The starting design is an 88-residue minibinder that lays its β-strands and an acidic loop against the helices and loops of its target, a beta-lactamase hydrolase-like protein.

Target sequence: MSENVGFAGQIGPEHVEQVVEKGFKSIINNRPDMEGGSEQPTSAQIEESARSAGLDYVYQPIVAGQITELDVRTFANHYNELPKPILMFCRTGNRSNNLYQLAKQMDLLDD

Starting binder: QSEEEMKRRFRRRIRYLVRQGASRERLLRFARRFAREISRFIRQLRGEEEDDDDDNFNVVPVYEGGKYTFYFVIGGLYFSITVRARHQ

Folding the sequences together gives this model.
Amino acid sequence: MSENVGFAGQIGPEHVEQVVEKGFKSIINNRPDMEGGSEQPTSAQIEESARSAGLDYVYQPIVAGQITELDVRTFANHYNELPKPILMFCRTGNRSNNLYQLAKQMDLLDD
Amino acid sequence: QSEEEMKRRFRRRIRYLVRQGASRERLLRFARRFAREISRFIRQLRGEEEDDDDDNFNVVPVYEGGKYTFYFVIGGLYFSITVRARHQ
């Protein structure tokens, strides 16, 4: 069990303490702001909470159904630089998981 | 009927499209259609209901050294198909 990443659906600022308690050191937000409308917490709101709790935070929005080669390479750069374990989230976690698996298939991750 | 036969058909079609001068965007559209069909088949076999998640499948083409490698993520399956084809 050497999970360098975890995946989740949408989180909010109120969940950040739990993320820390689970041992994560970084968050990557893959969900574009406003994708779920005004009720969706913004990246800025989550980032503020994450940084206050000592987590590194990256906003890399991925348009649904449109993961590109550049997206995968950009993610891989973030992954390789960020402290692990990293929590990745989007609406359901699937987009984030797919991004990670594509990067693994392309042999871009420093593990 | 096999995974290998499906991959062979995919490769043949990509080679054909490249010979006809198809753009990389057009190749991607075909690859996405291929992935969508596989996704539907897999979900039918698993008895899964429609998932409203917008990322049920993904395809990333990479062109390098005279080869396309298409990386697929479909219903939790991860695989690639490599096709030798010179892009004009």

Every structure and outcome described here is computed, and none is measured.

In the binder's loop, D54 and D55 form salt bridges with target R95, while D53 hydrogen-bonds to target N94. On the first strand, V60 nestles among target I67, T68, E69 and L102, flanked by the binder's N58 and V62. The second and third strands bring Y71, V73 and Y78 against the target's helical stretch from N98 to M106. Each step modifies the best design so far, called the reference, and is compared with it.

Q: What happens with V73E in the binder's second strand and Y78A in its third?

A: The pair is predicted to be deleterious and is not kept. E73 still lies against target N98 and L102, but puts a charge beside a leucine, which is probably unfavorable. A78 only grazes target Q105, where the tyrosine covered Q101 and Q105. Binder D55 also loses its salt bridge to target R95. Either change could be responsible.

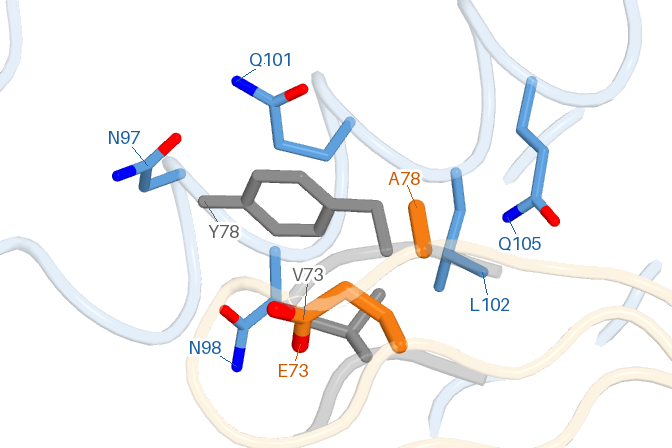
V73E and Y78A beside target N98, Q101, L102 and Q105, with old side chains in gray, new ones in orange and target residues in blue. Dashes in these pictures mark polar contacts in a single prediction; the discussion ignores those that don't recur across predictions.

Q: How does the binder fare with D55V in the loop and Y71F in the second strand?

A: It comes out behind in the prediction. F71 keeps the tyrosine's contacts with target Q105 and M106. V55 merely rests against target G65, giving up the aspartate's salt bridge to R95 and hydrogen bonds to G65 and N98. Losing the carboxylate is the likelier cause, though the changes are not tested apart.

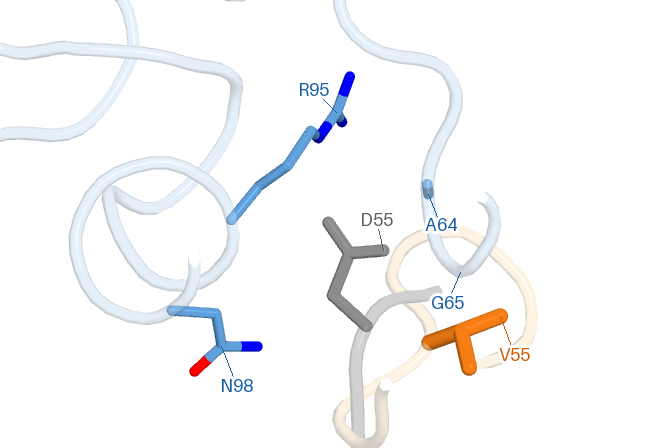
D55V among target A64, G65, R95 and N98.

Q: What does V60L, a carbon added in the first strand, do?

A: This variant is inferior by the score. Leucine still meets target T68 and E69, but trades I67 and L102 for V72 and M106. Both side chains are hydrophobic, so shape seems to matter: compact, β-branched valine may fit where the longer leucine has to point elsewhere.

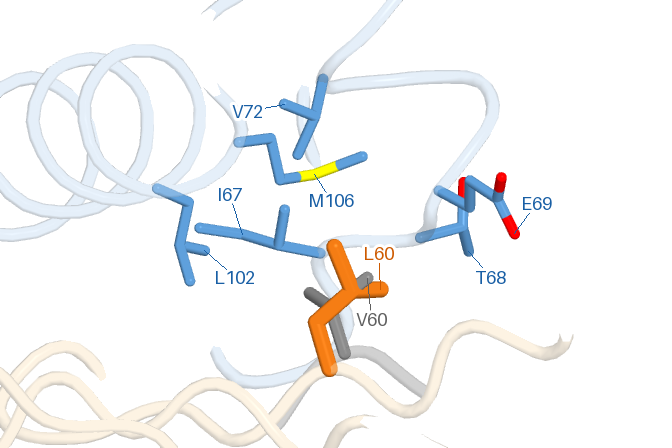
V60L with target I67, T68, E69, V72, L102 and M106.

Q: Suppose the second and third strands receive F72W and F79W. What follows?

A: The design falls far behind in the prediction. Both phenylalanines hydrogen-bond to target Q105 through their backbones, which tryptophan could also do, yet the variant cannot be placed reliably on the target. The larger rings may disturb the binder's own packing, but the contacts do not settle this.

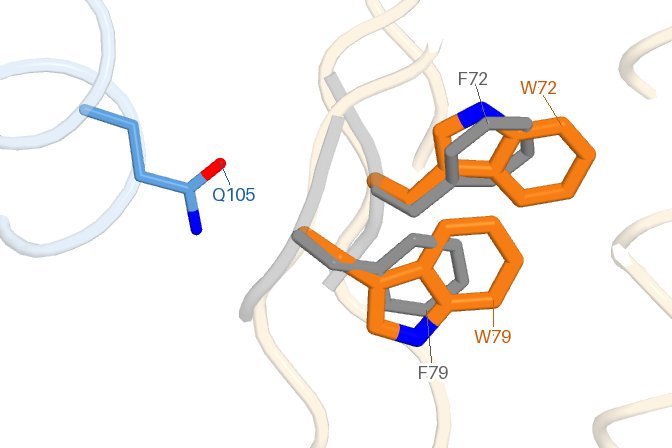
F72W and F79W near target Q105.

Q: Does M6R, in the binder's first helix, make a difference?

A: It is predicted to be neutral, and the reference stands. Neither methionine nor arginine has a lasting contact with the target. The hydrogen bond from binder D53 to target N94 disappears at no evident cost, suggesting that it contributes little.

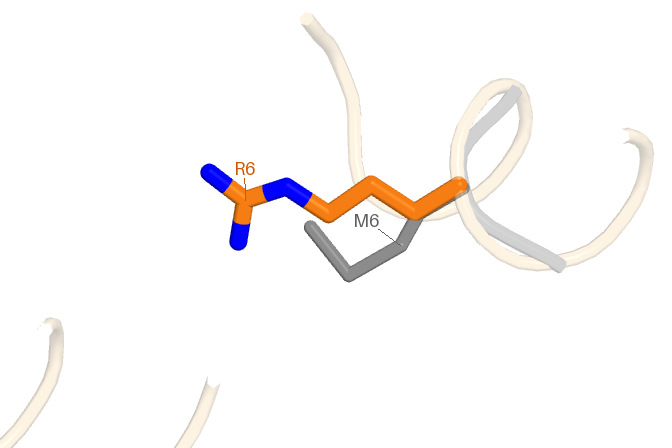
M6R, with no target residue near enough to draw.

Q: What about D54Y in the loop together with V59D in the first strand?

A: The combination is predicted to be strongly deleterious. In the reference, D54 touches target A64 and pairs with R95, though it also lies near the like-charged E35, and V59 brushes target I67. The variant has no dependable placement. Losing the salt bridge may hurt, as may putting aspartate, a poor strand former, in place of valine.

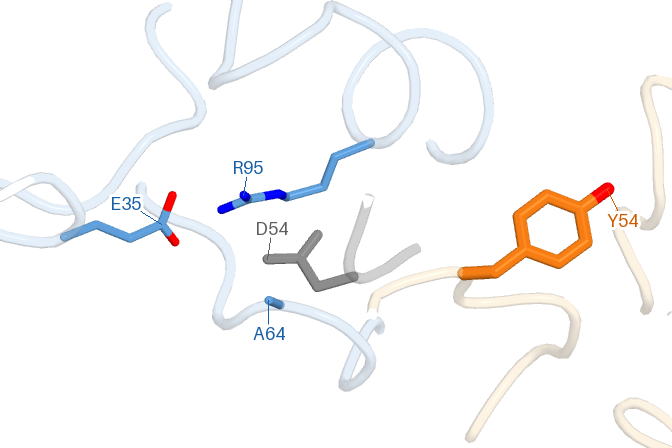
D54Y with target E35, A64 and R95, the variant overlaid on the earlier design's pose.

Q: How do V60N and F72I, in the first and second strands, compare with the reference?

A: Together they are far inferior by the score, and the binder's position becomes uncertain. V60N puts a polar amide where valine met target I67 and L102, a plausible mismatch. F72I, however, also alters a residue whose backbone bonds to target Q105, so neither change can take all the blame.

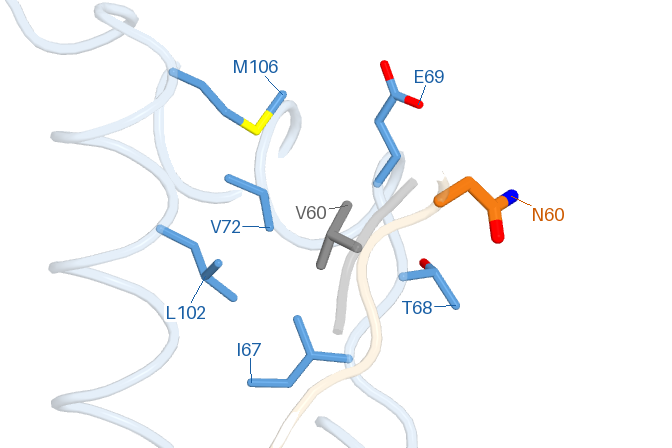
V60N amid target I67, T68, E69, V72, L102 and M106.

Q: What is the effect of N58M, early in the first strand?

A: The prediction puts it behind the reference. Asparagine touches only target I67, whereas methionine also reaches R95, N98 and L102. Nearby, binder D53 gains contact with target R91 and loses its bond to N94. The added contacts do not explain the result; perhaps the long side chain crowds a tight spot.

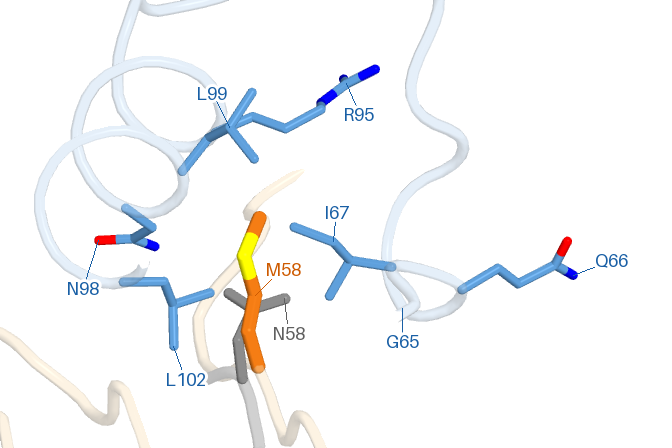
N58M surrounded by target residues including I67, R95, N98 and L102.

Q: What if the first strand takes an aromatic ring, through V60Y?

A: The change is predicted to be highly deleterious. Valine's fit among target I67, T68, E69 and L102 gives way to a complex that cannot be modelled with confidence. Taken with the leucine result, this suggests that the site has little room beyond a valine.

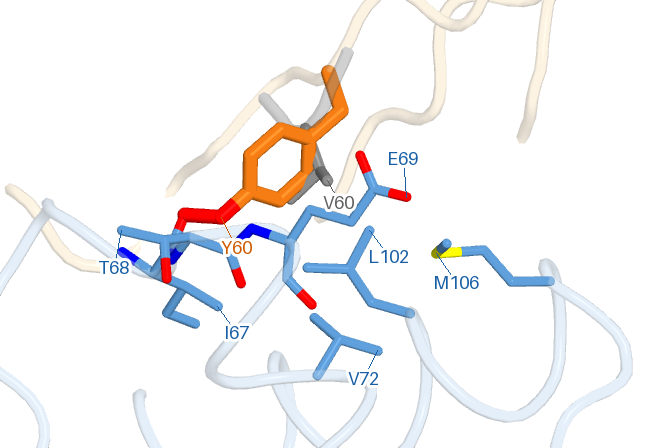
V60Y beside target I67, T68, E69, V72, L102 and M106.

Q: How does the acidic loop respond to D52W?

A: The design comes out about level, so the change is not adopted. D52 only skims target R91, and tryptophan finds no steady partner. Elsewhere, binder Y78 exchanges its contact with target Q105 for a hydrogen bond to N98, and the backbones of binder F72 and F79 release Q105. These gains and losses may offset one another.

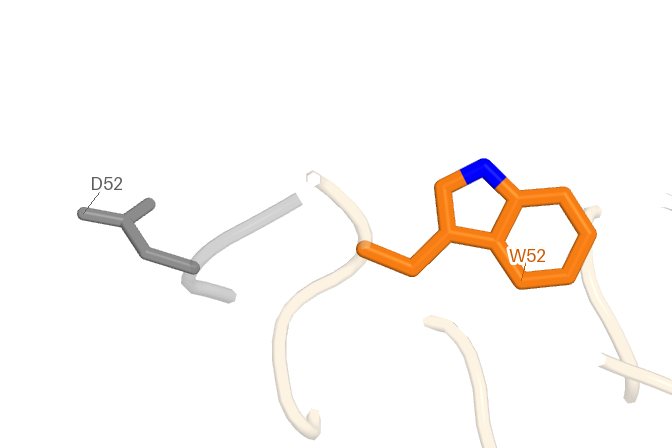
D52W, with the old binder overlaid on the new pose and no target residue close enough to show.

Q: And D52S in the loop, combined with V62L in the first strand?

A: This pair is inferior by the score. S52 makes no lasting target contact, and L62 only brushes target E69 and R73, where valine sat firmly against E69. Binder D55 also loses its salt bridge to target R95. Since position 52 tolerates tryptophan, suspicion leans toward V62L, without proof.

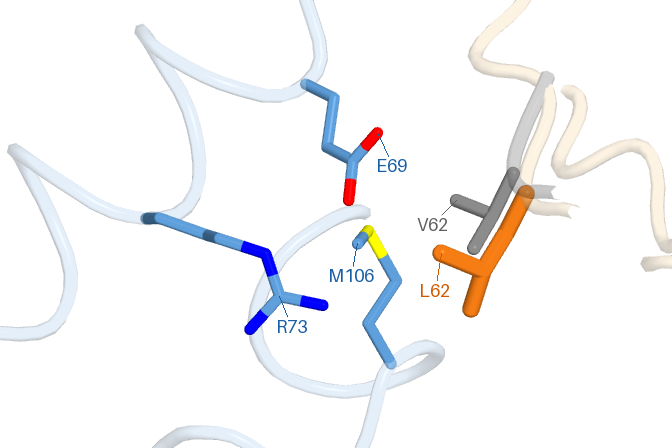
V62L near target E69, R73 and M106.

Q: Where does Y71R, in the second strand, leave the design?

A: It lands far behind in the prediction. Tyrosine lies against target Q105 and M106, while the arginine variant finds no trustworthy docking position. A flat ring suits a methionine neighbor, and a flexible, charged side chain is probably a poor substitute.

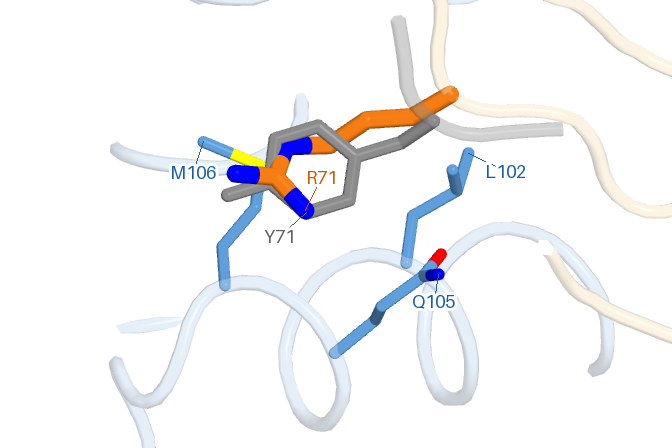
Y71R with target L102, Q105 and M106.

Q: What comes of N58A in the first strand?

A: It is predicted to be strongly beneficial and becomes the new reference. Alanine sits against target N98, whereas asparagine touched I67, and the bond from binder D53 to target N94 is lost. A methyl group may let the strand settle without crowding or burying a polar amide. That reading also fits the setback with methionine.

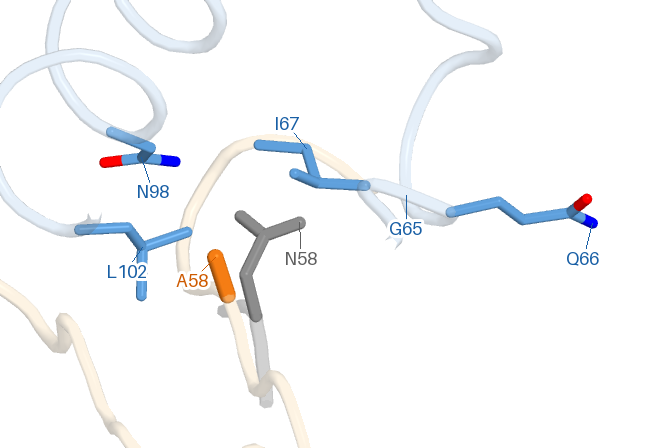
N58A among target G65, Q66, I67, N98 and L102.

Q: With A58 in place, what do I38L in the second helix and Y78S in the third strand do?

A: They come out ahead in the prediction, and both join the reference. Position 38 has no steady target contact before or after. S78 keeps the tyrosine's contact with target Q105 but gives up Q101. A small polar residue may suit this glutamine-rich edge, or leucine may improve the binder's internal packing; the contacts cannot tell us which.

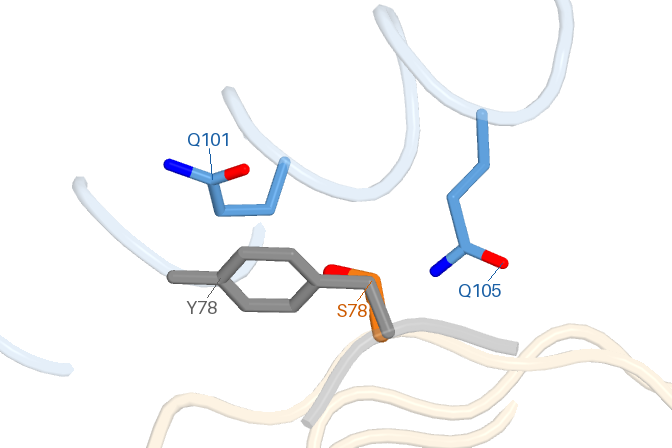
Y78S beside target Q101 and Q105.

Q: What happens with K7I in the first helix and I81V in the third strand?

A: The variant is about equal by the score, and neither change is carried forward. Neither position engages the target with its old or new side chain, which is consistent with the lack of effect.

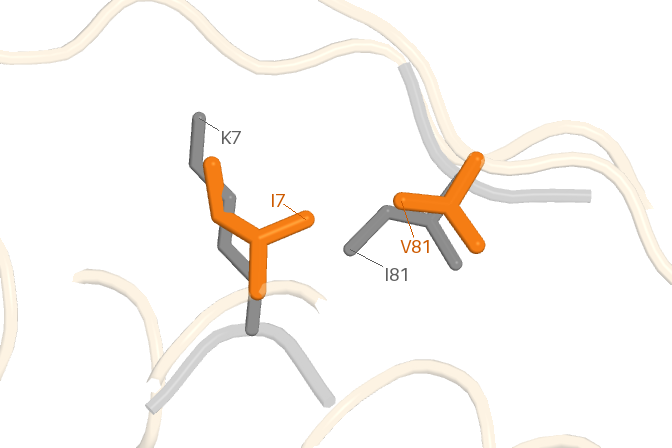
K7I and I81V, with no target residue within drawing range.

Q: How does the binder fare with D54V in the loop and P61A in the first strand?

A: The pair is predicted to be neutral and is left out. In this reference, D54 touches target A64 but no longer pairs with R95, so its charge may be dispensable. Valine keeps A64 and adds G65. Position 61 grazes target E69 either way, and a new salt bridge from binder R24 to E69 brings no net gain.

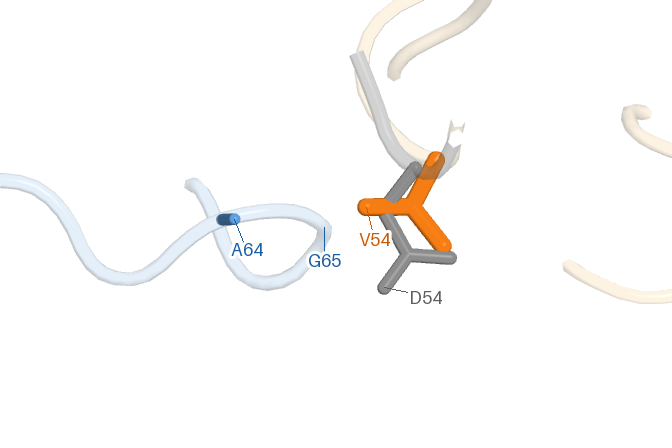
D54V next to target A64 and G65.

Q: What does M6R, in the first helix, do on the current reference?

A: It again comes out level and is not kept. As before, neither side chain holds any steady contact with the target.

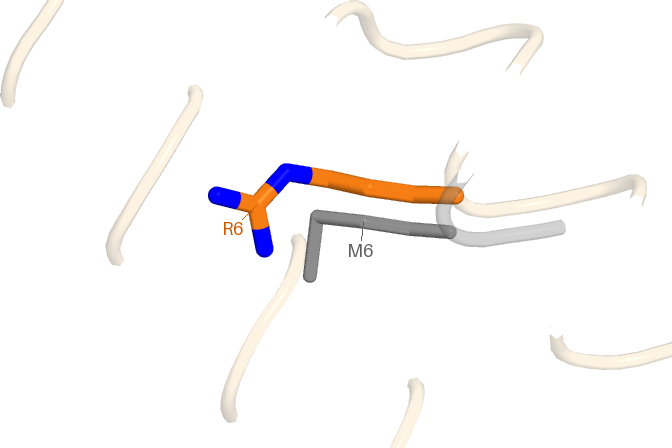
M6R, without any target residue close enough to appear.

The best design overall carries I38L, N58A and Y78S. It is far superior to the start by the score, and its interface is predicted with confidence.

Final binder: QSEEEMKRRFRRRIRYLVRQGASRERLLRFARRFARELSRFIRQLRGEEEDDDDDNFAVVPVYEGGKYTFYFVIGGLSFSITVRARHQ

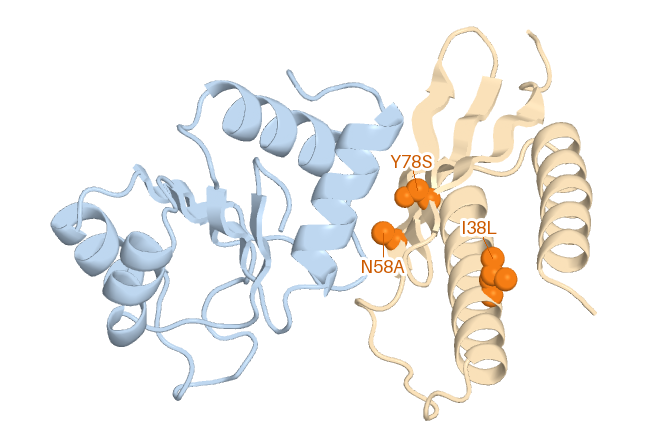
The whole final complex, with the target in pale blue, the binder in pale orange and the side chains changed by I38L, N58A and Y78S as orange spheres.

Against this target, the predictions favor compact, nonpolar side chains along the binder's first strand: alanine at 58 against target N98, valine at 60 among I67, T68, E69 and L102, and probably valine at 62 against E69. On the second strand they favor an aromatic ring at 71 over target Q105 and M106 and, less certainly, valine at 73 against N98, Q101 and L102. The backbone of binder F72 bonds to target Q105, and a serine suffices at 78, at least alongside L38.

The favored loop answers the target's arginines with acids. In the final model, binder D55 pairs with target R91 and R95, and binder D53 with R91, while position 52 and, in the later reference, position 54 can do without their charge. Binder R32 adds a hydrogen bond to the backbone of target G65, though no step tests it.

The predictions argue against methionine at binder position 58, larger residues at 60 and arginine at 71. From paired changes only, they also caution against removing the acid at 55, placing acids at 59 or 73, making 60 polar and putting tryptophans at 72 and 79. Overall, they favor a close fit of small side chains at the center of the interface over extra bulk.